Researcher: The target is the C-CAP/cofactor C-like domain of Arabidopsis thaliana tubulin-folding cofactor C.

Target sequence: PPKLVPVRDSPGLRNKHGETLVKSFEGSSIGEFTLSDLDSCQVKLTGTVNALFLHRLKKCSVYTGPVIGSILIDDVEDCVLVLASHQIRIHCARKSDFYLRVRSRPIIEDSNGVRFAPYCLDYKGIDEDLKTAGLEEETNNWANVDDFRW

Starting minibinder: MTIIEQIAALLRQFPGAEDFVRELTPKELNLLLRFLKNNDYDGENPIGIFQQVKKSDGSTKPEYIPFKNIEQFKEFFKAILEISAGN

Predicted structure:
Amino acid sequence: PPKLVPVRDSPGLRNKHGETLVKSFEGSSIGEFTLSDLDSCQVKLTGTVNALFLHRLKKCSVYTGPVIGSILIDDVEDCVLVLASHQIRIHCARKSDFYLRVRSRPIIEDSNGVRFAPYCLDYKGIDEDLKTAGLEEETNNWANVDDFRW
Amino acid sequence: MTIIEQIAALLRQFPGAEDFVRELTPKELNLLLRFLKNNDYDGENPIGIFQQVKKSDGSTKPEYIPFKNIEQFKEFFKAILEISAGN
């Protein structure tokens, strides 16, 4: 029988400081991906994935290709986040800039010092990825943020 | 109409825009024109970004804030260039 396999190999980039991190999802079947506990990192994610989780990021720049389902963001500070998805939910963001392409109105909670602008990432294959994700049409939802106060 | 003239028309709300546009490379000019046209920065409305502001009743709400001048727009576009080149 096989030995115990560590369960800590969930898809993601975790516990990094001062690094440039690149991941391409092309040809991948990854359903979810997580960025967690990153400080002063530049993260480039190309291709598509079904869900993206951002948790405890500080002084990071995150550039993503389209996420088919949802992007959930919790506890980010002093970040530049370039994101495209059908749904984007932002909780506890501070001093951060969001460049968004999003099918639904983004939801933001418990945040301050945040700014929103249009998605502008440009890489080879981006148009095909946006089409695959159903995000090829601009919706202006980057400017239509729904603020929940709880 | 040249690309510089098209961009200057889209940025006509900012005195000094033509001088800024003349300093851009051809790739930067094409990126700027596409960015402006694709995101409803078509010269009819003040150009700006959406940002969180504190209201007089104490609540906080995202609100569209126009750039005050060409210098603020230049800073914004510099960020766009860095993001677009970050492949």

Modeller: All structures and binding outcomes here are computed predictions, not laboratory measurements.

Researcher: What do the binder changes Y64W and G86Y do?

Modeller: The modelled interface deteriorates, so the parent sequence stays. In the parent, Y64 on strand 2 grazes target W142, and the backbone of loop residue G86 hydrogen-bonds to target K44. The mutant cannot be placed reliably, so its contacts offer no explanation.

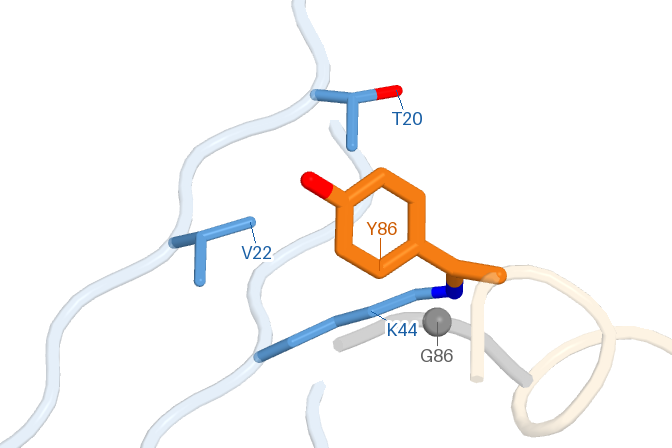
G86Y near target T20, V22 and K44, with the old binder laid onto the new pose, the old side chain gray, the new one orange and target residues blue. Throughout, dashed lines are the polar contacts of just the one model drawn; the discussion ignores those that don't recur across predictions.

Researcher: And G86Y with A79L?

Modeller: Computed binding goes down. Binder A79, on helix 4, only brushes target Y99, and the mutant's pose is again uncertain. The shared tyrosine at 86 is a suspect, though it never appears alone.

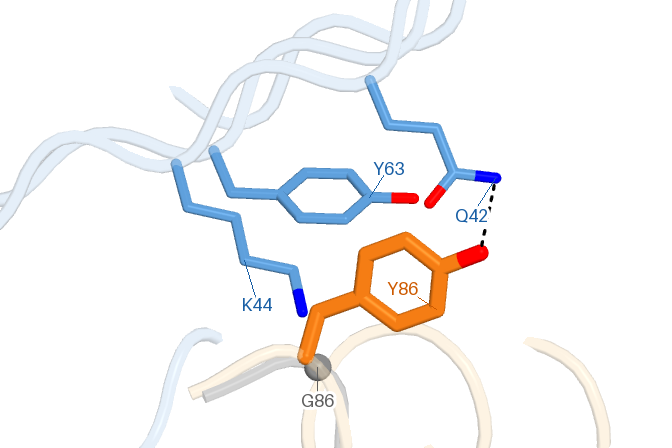
G86Y beside target Q42, K44 and Y63.

Researcher: What about G48L and F76V?

Modeller: That mutant comes out far behind in the prediction, with no dependable pose. In the parent, G48 on strand 1 skims target W142, while F76 on helix 4 rests against target A117. Leucine may crowd the strand, or valine may leave a gap where the ring sits.

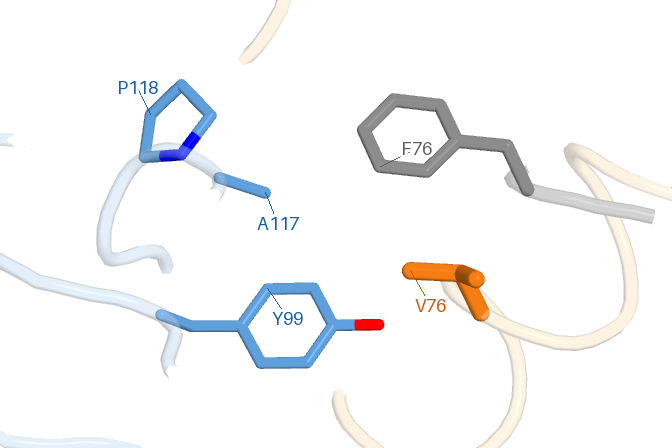
F76V with target Y99, A117 and P118.

Researcher: How do N38R and Y64F fare?

Modeller: The modelled interface improves greatly, and this becomes the parent sequence. On binder helix 3, N38 hardly reaches target E138, whereas R38 forms salt bridges with target D122 and D127, touches L130 and makes a backbone hydrogen bond to R101. Binder F64 settles against target W142, which tyrosine only grazes. A long, positive side chain suits an acidic patch, and a less polar ring plausibly suits tryptophan, but their contributions cannot be separated.

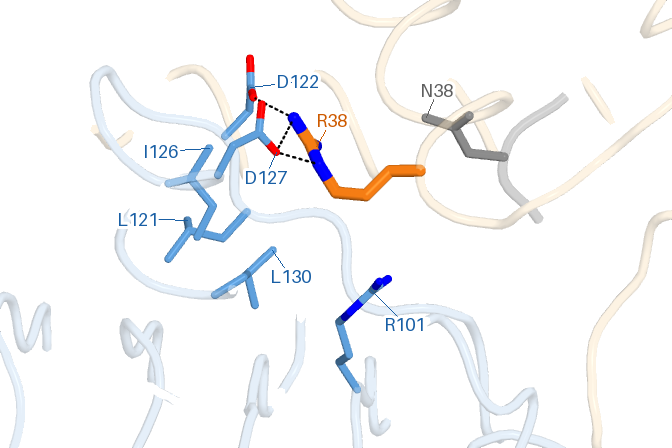
N38R among target R101, D122, D127 and L130.

Researcher: From that parent, what do F76Y and G86M give?

Modeller: The modelled interaction gets weaker. Binder Y76 still meets target A117, and M86 trades the backbone hydrogen bond for packing against target K44, L45, T46, Y63 and L121. Binder F35 loses target P118, which may outweigh the added contact.

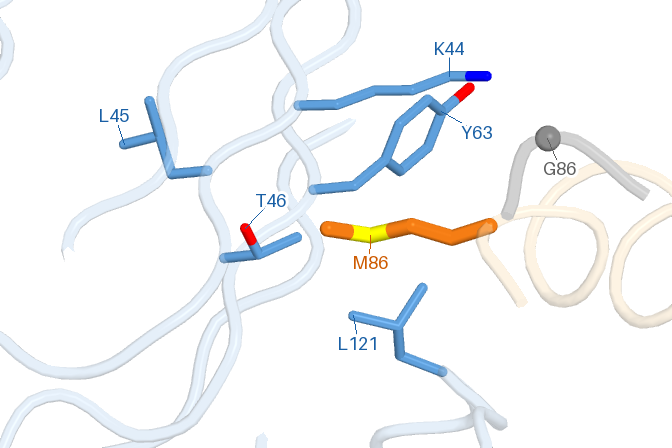
G86M with target K44, L45, T46, Y63 and L121.

Researcher: What happens with F35L and F64Y?

Modeller: Computed binding drops sharply, and the mutant has no trustworthy placement. The parent's F35 lies against target P118 and C120, and its F64 against target W142. Losing the first ring or restoring the hydroxyl on the second could be responsible.

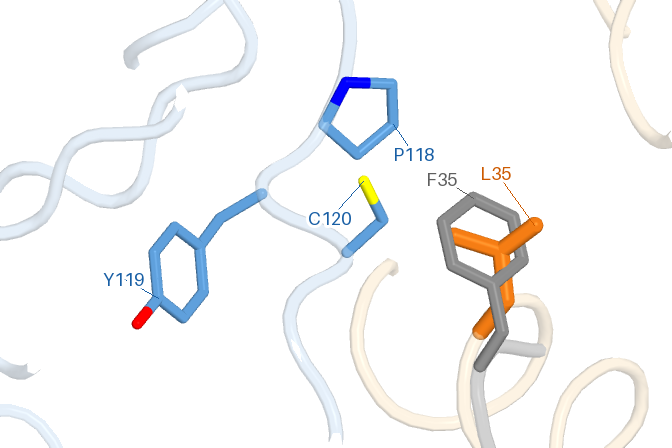
F35L near target P118, Y119 and C120.

Researcher: And R34N, Q52I and G86E together?

Modeller: The prediction is about level, so the parent sequence stays. Binder N34 replaces a salt bridge to target D122 with a hydrogen bond. On strand 1, I52 keeps backbone pairing with target V114 and adds nonpolar contact with I108 and F116. Binder E86 retains the bond to target K44 and adds one to Q42. Gains and losses may cancel.

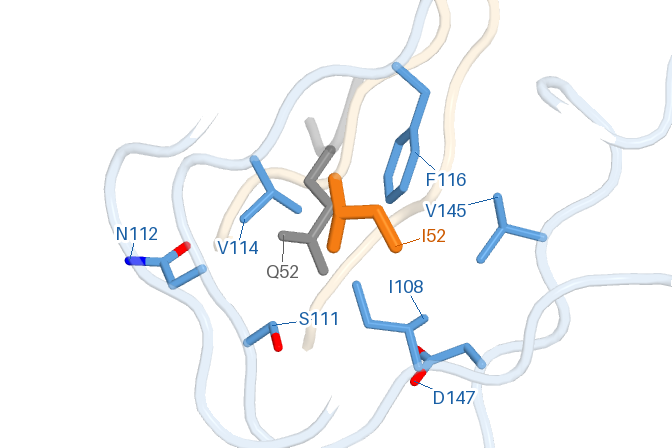
Q52I among target I108, S111, N112, V114 and F116.

Researcher: What comes of R34E and T60N?

Modeller: Computed binding hardly moves, and neither change is kept. Binder E34 gives up the bridge to target D122 and sits near the like-charged D127. Binder N60 hydrogen-bonds to target N112, where threonine only brushes D147. Tolerance of a charge reversal suggests that the bridge from 34 is dispensable.

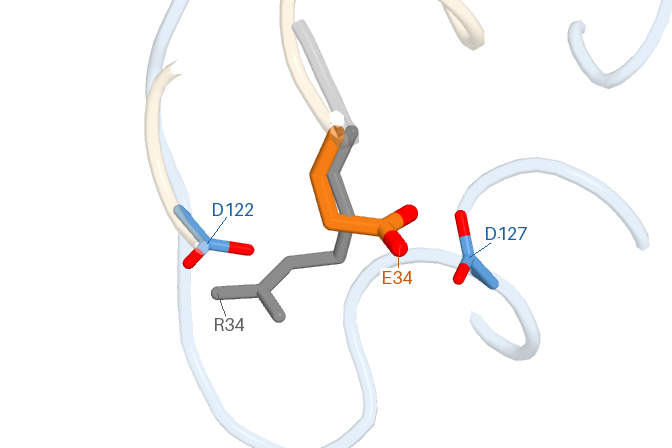
R34E beside target D122 and D127.

Researcher: How about D40G and S84Q?

Modeller: This mutant comes out slightly ahead in the prediction and becomes the parent sequence. Binder loop position 40 loses contact with target E138. On helix 4, Q84 hydrogen-bonds to the backbone of target D122 instead of C120, and leans on D122 too. Either the longer reach or the removal of a negative charge near target E138 might help.

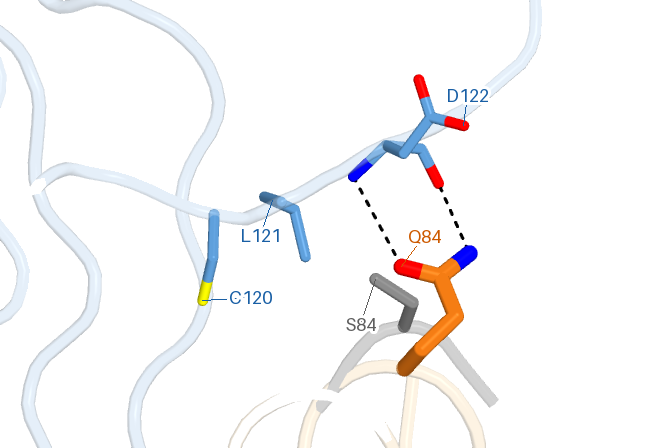
S84Q with target C120, L121 and D122.

Researcher: What do I49L and E82W do?

Modeller: The modelled interaction is essentially unchanged, so neither carries forward. Binder L49 rests on target A117 and binder W82 on target V80, where the old side chains make only glancing contacts. Binder G86 loses its bond to target K44, possibly offsetting the extra packing.

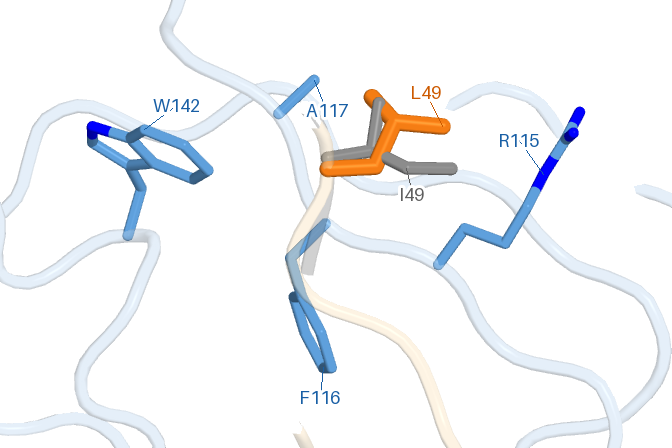
I49L near target R115, F116, A117 and W142.

Researcher: And N45K, F50V and Q84N?

Modeller: This is expected to be a stronger binder, and it becomes the parent sequence. Binder K45 hydrogen-bonds to target N140 from a loop position previously without steady contact. Binder V50 keeps backbone pairing with target F116 and packing against F116 and A143, but lets go of W142 and V145. Binder N84 bonds to the backbones of both target C120 and D122, so the shorter amide seems to fit that loop. No single change can take the credit.

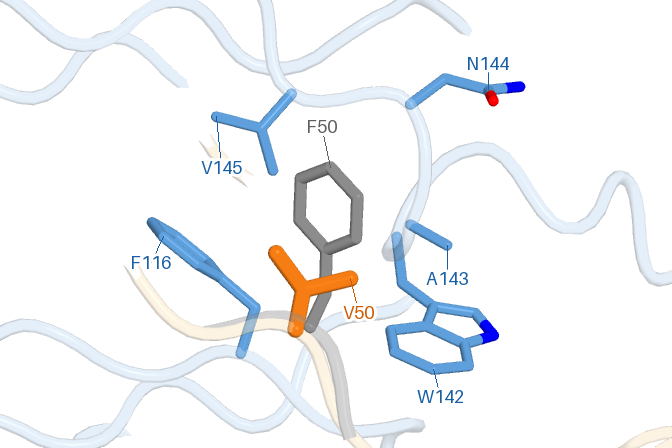
F50V with target F116, W142, A143 and V145.

Researcher: Where do L31N, K45H and V50I land?

Modeller: Slightly behind in the prediction. Binder N31 scarcely reaches target D122, which leucine lies against, and binder H45 loses the bond to target N140. Binder I50 keeps the strand pairing and adds target W142, apparently too little to compensate.

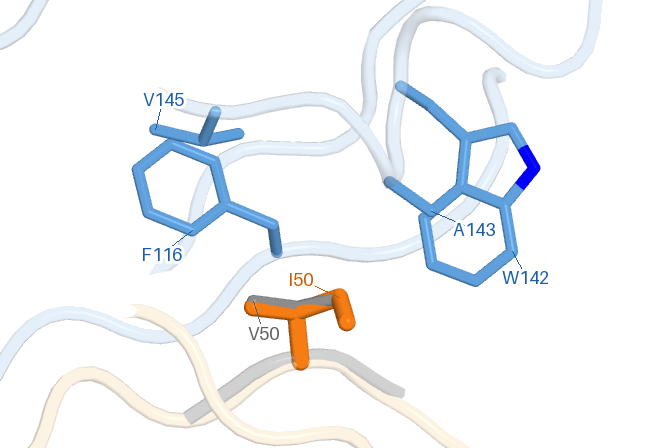
V50I beside target F116, W142, A143 and V145.

Researcher: What about F35Y, K45S and I49W?

Modeller: Computed binding stays about the same, and the parent sequence stands. Binder Y35 keeps target P118 and C120, suggesting that either ring serves. Binder S45 loses target N140, while W49 spreads across target D97, Y99, R115, F116 and A117. That broader contact brings no net gain in this combination.

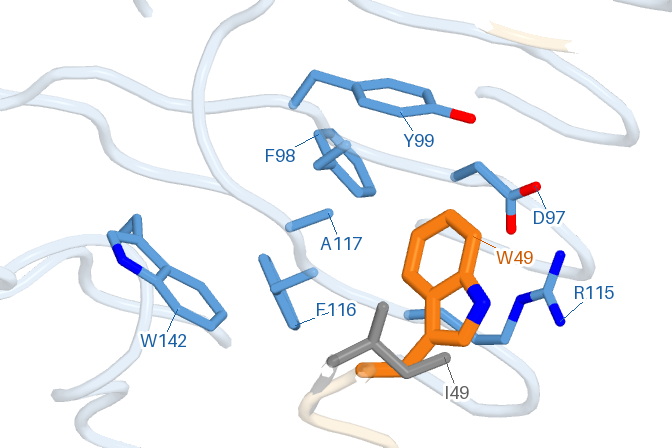
I49W among target D97, Y99, R115, F116 and A117.

Researcher: How do Y41V and F64W turn out?

Modeller: The modelled interface deteriorates. Binder loop residue 41 loses target P118, while W64 still meets target W142. Binder F35 also loses target C120, and binder R38 its hydrogen bond to target R101. The smaller valine may undermine helix 3's seating, or the larger tryptophan may shift the binder.

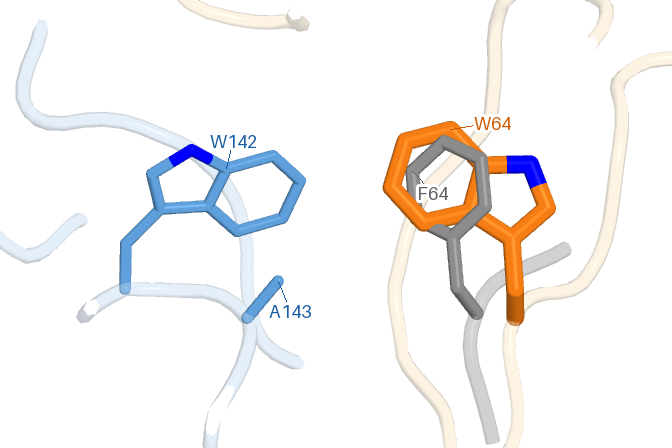
F64W next to target W142 and A143.

Researcher: And K45Q with V50L?

Modeller: The prediction is roughly even, so neither is kept. Binder Q45 loses the bond to target N140, while L50 preserves the pairing with target F116 and reaches V145. Position 50 seems to accept several hydrophobic side chains, perhaps because its backbone does much of the work.

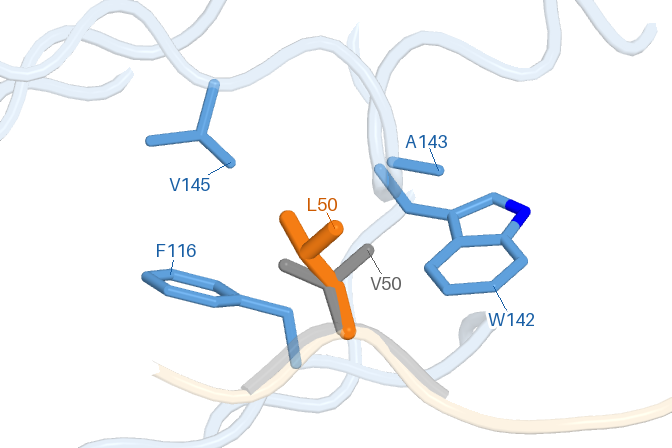
V50L with target F116, W142, A143 and V145.

Researcher: What follows from Q51E and P62M?

Modeller: The modelled interaction holds steady, leaving the parent sequence in place. Binder E51 lies against target R115 as glutamine does, with no salt bridge despite the opposite charges. Binder M62, on strand 2, keeps target V145 and exchanges D147 for I108 and F116, without evident benefit.

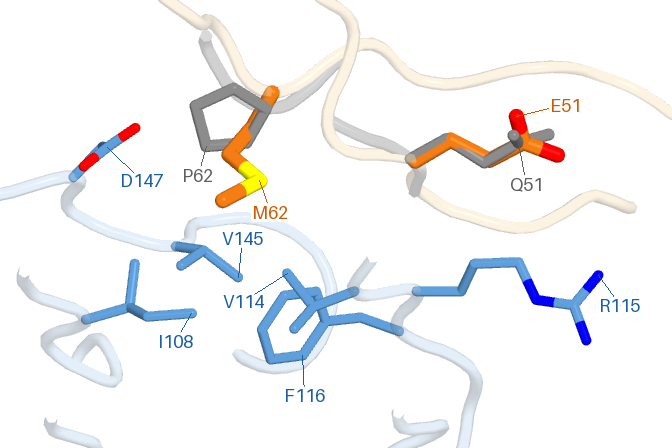
P62M and Q51E near target I108, R115, F116, V145 and D147.

Researcher: What do N39V, G48W and I49M give?

Modeller: That mutant is expected to be a much weaker binder. Its V39 still touches target P118 but cannot make asparagine's hydrogen bond to the Y119 backbone. Binder W48 only skims target W142 despite its size, and binder M49 meets target R115. Binder R38, Y41 and K45 lose their links to target R101, P118 and N140, respectively. Bulk at 48 may displace this region, though the lost bond at 39 could also matter.

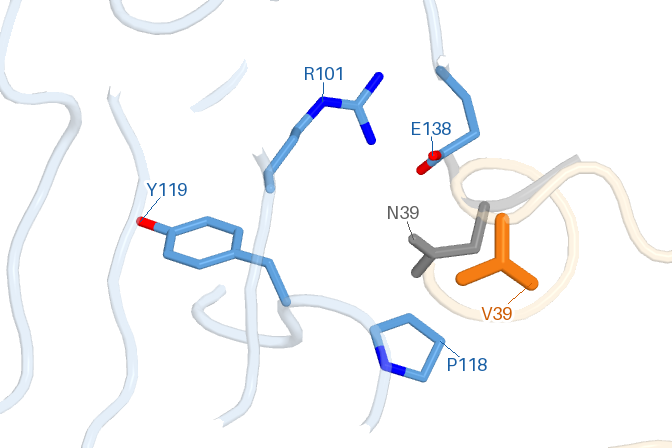
N39V among target R101, P118, Y119 and E138.

Researcher: Which design is best overall?

Modeller: The one carrying N38R, D40G, N45K, F50V, Y64F and S84N. It comes out far ahead of the start in the prediction, with a confidently modelled interface.

Its sequence: MTIIEQIAALLRQFPGAEDFVRELTPKELNLLLRFLKRNGYDGEKPIGIVQQVKKSDGSTKPEFIPFKNIEQFKEFFKAILEINAGN

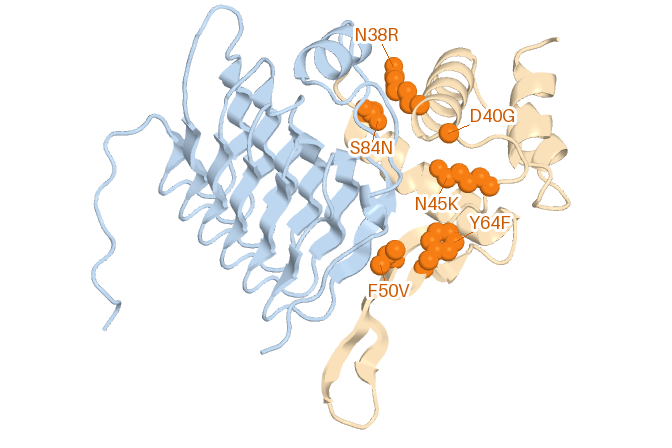
The final complex, with the target pale blue, the binder pale orange and side chains that differ from the start as orange spheres.

Researcher: What does this target want from a binder?

Modeller: The predictions favor a binder strand paired with target F116, with a hydrophobic side chain at binder position 50. Around target P118, they favor aromatic rings at binder 35 and 41 and a hydrogen-bonding asparagine at 39. They also favor arginine at 38 for target D122 and D127, and phenylalanine at 64 for target W142. On helix 4, nonpolar F76, I80 and I83 cover the target surface around Y99, A117 and C120. An amide at binder 84 can bond to the target backbone at D122, and lysine at 45 can reach target N140.

Because the changes come in groups, these preferences are inferences. The predictions argue against replacing binder G48 with something bulky, shrinking the rings at 35, 41 or 76, using tyrosine or tryptophan at 64, and placing tyrosine or methionine at 86. Extra hydrophobic contact at binder 49, 52, 62 or 82 brings no clear rise in computed binding.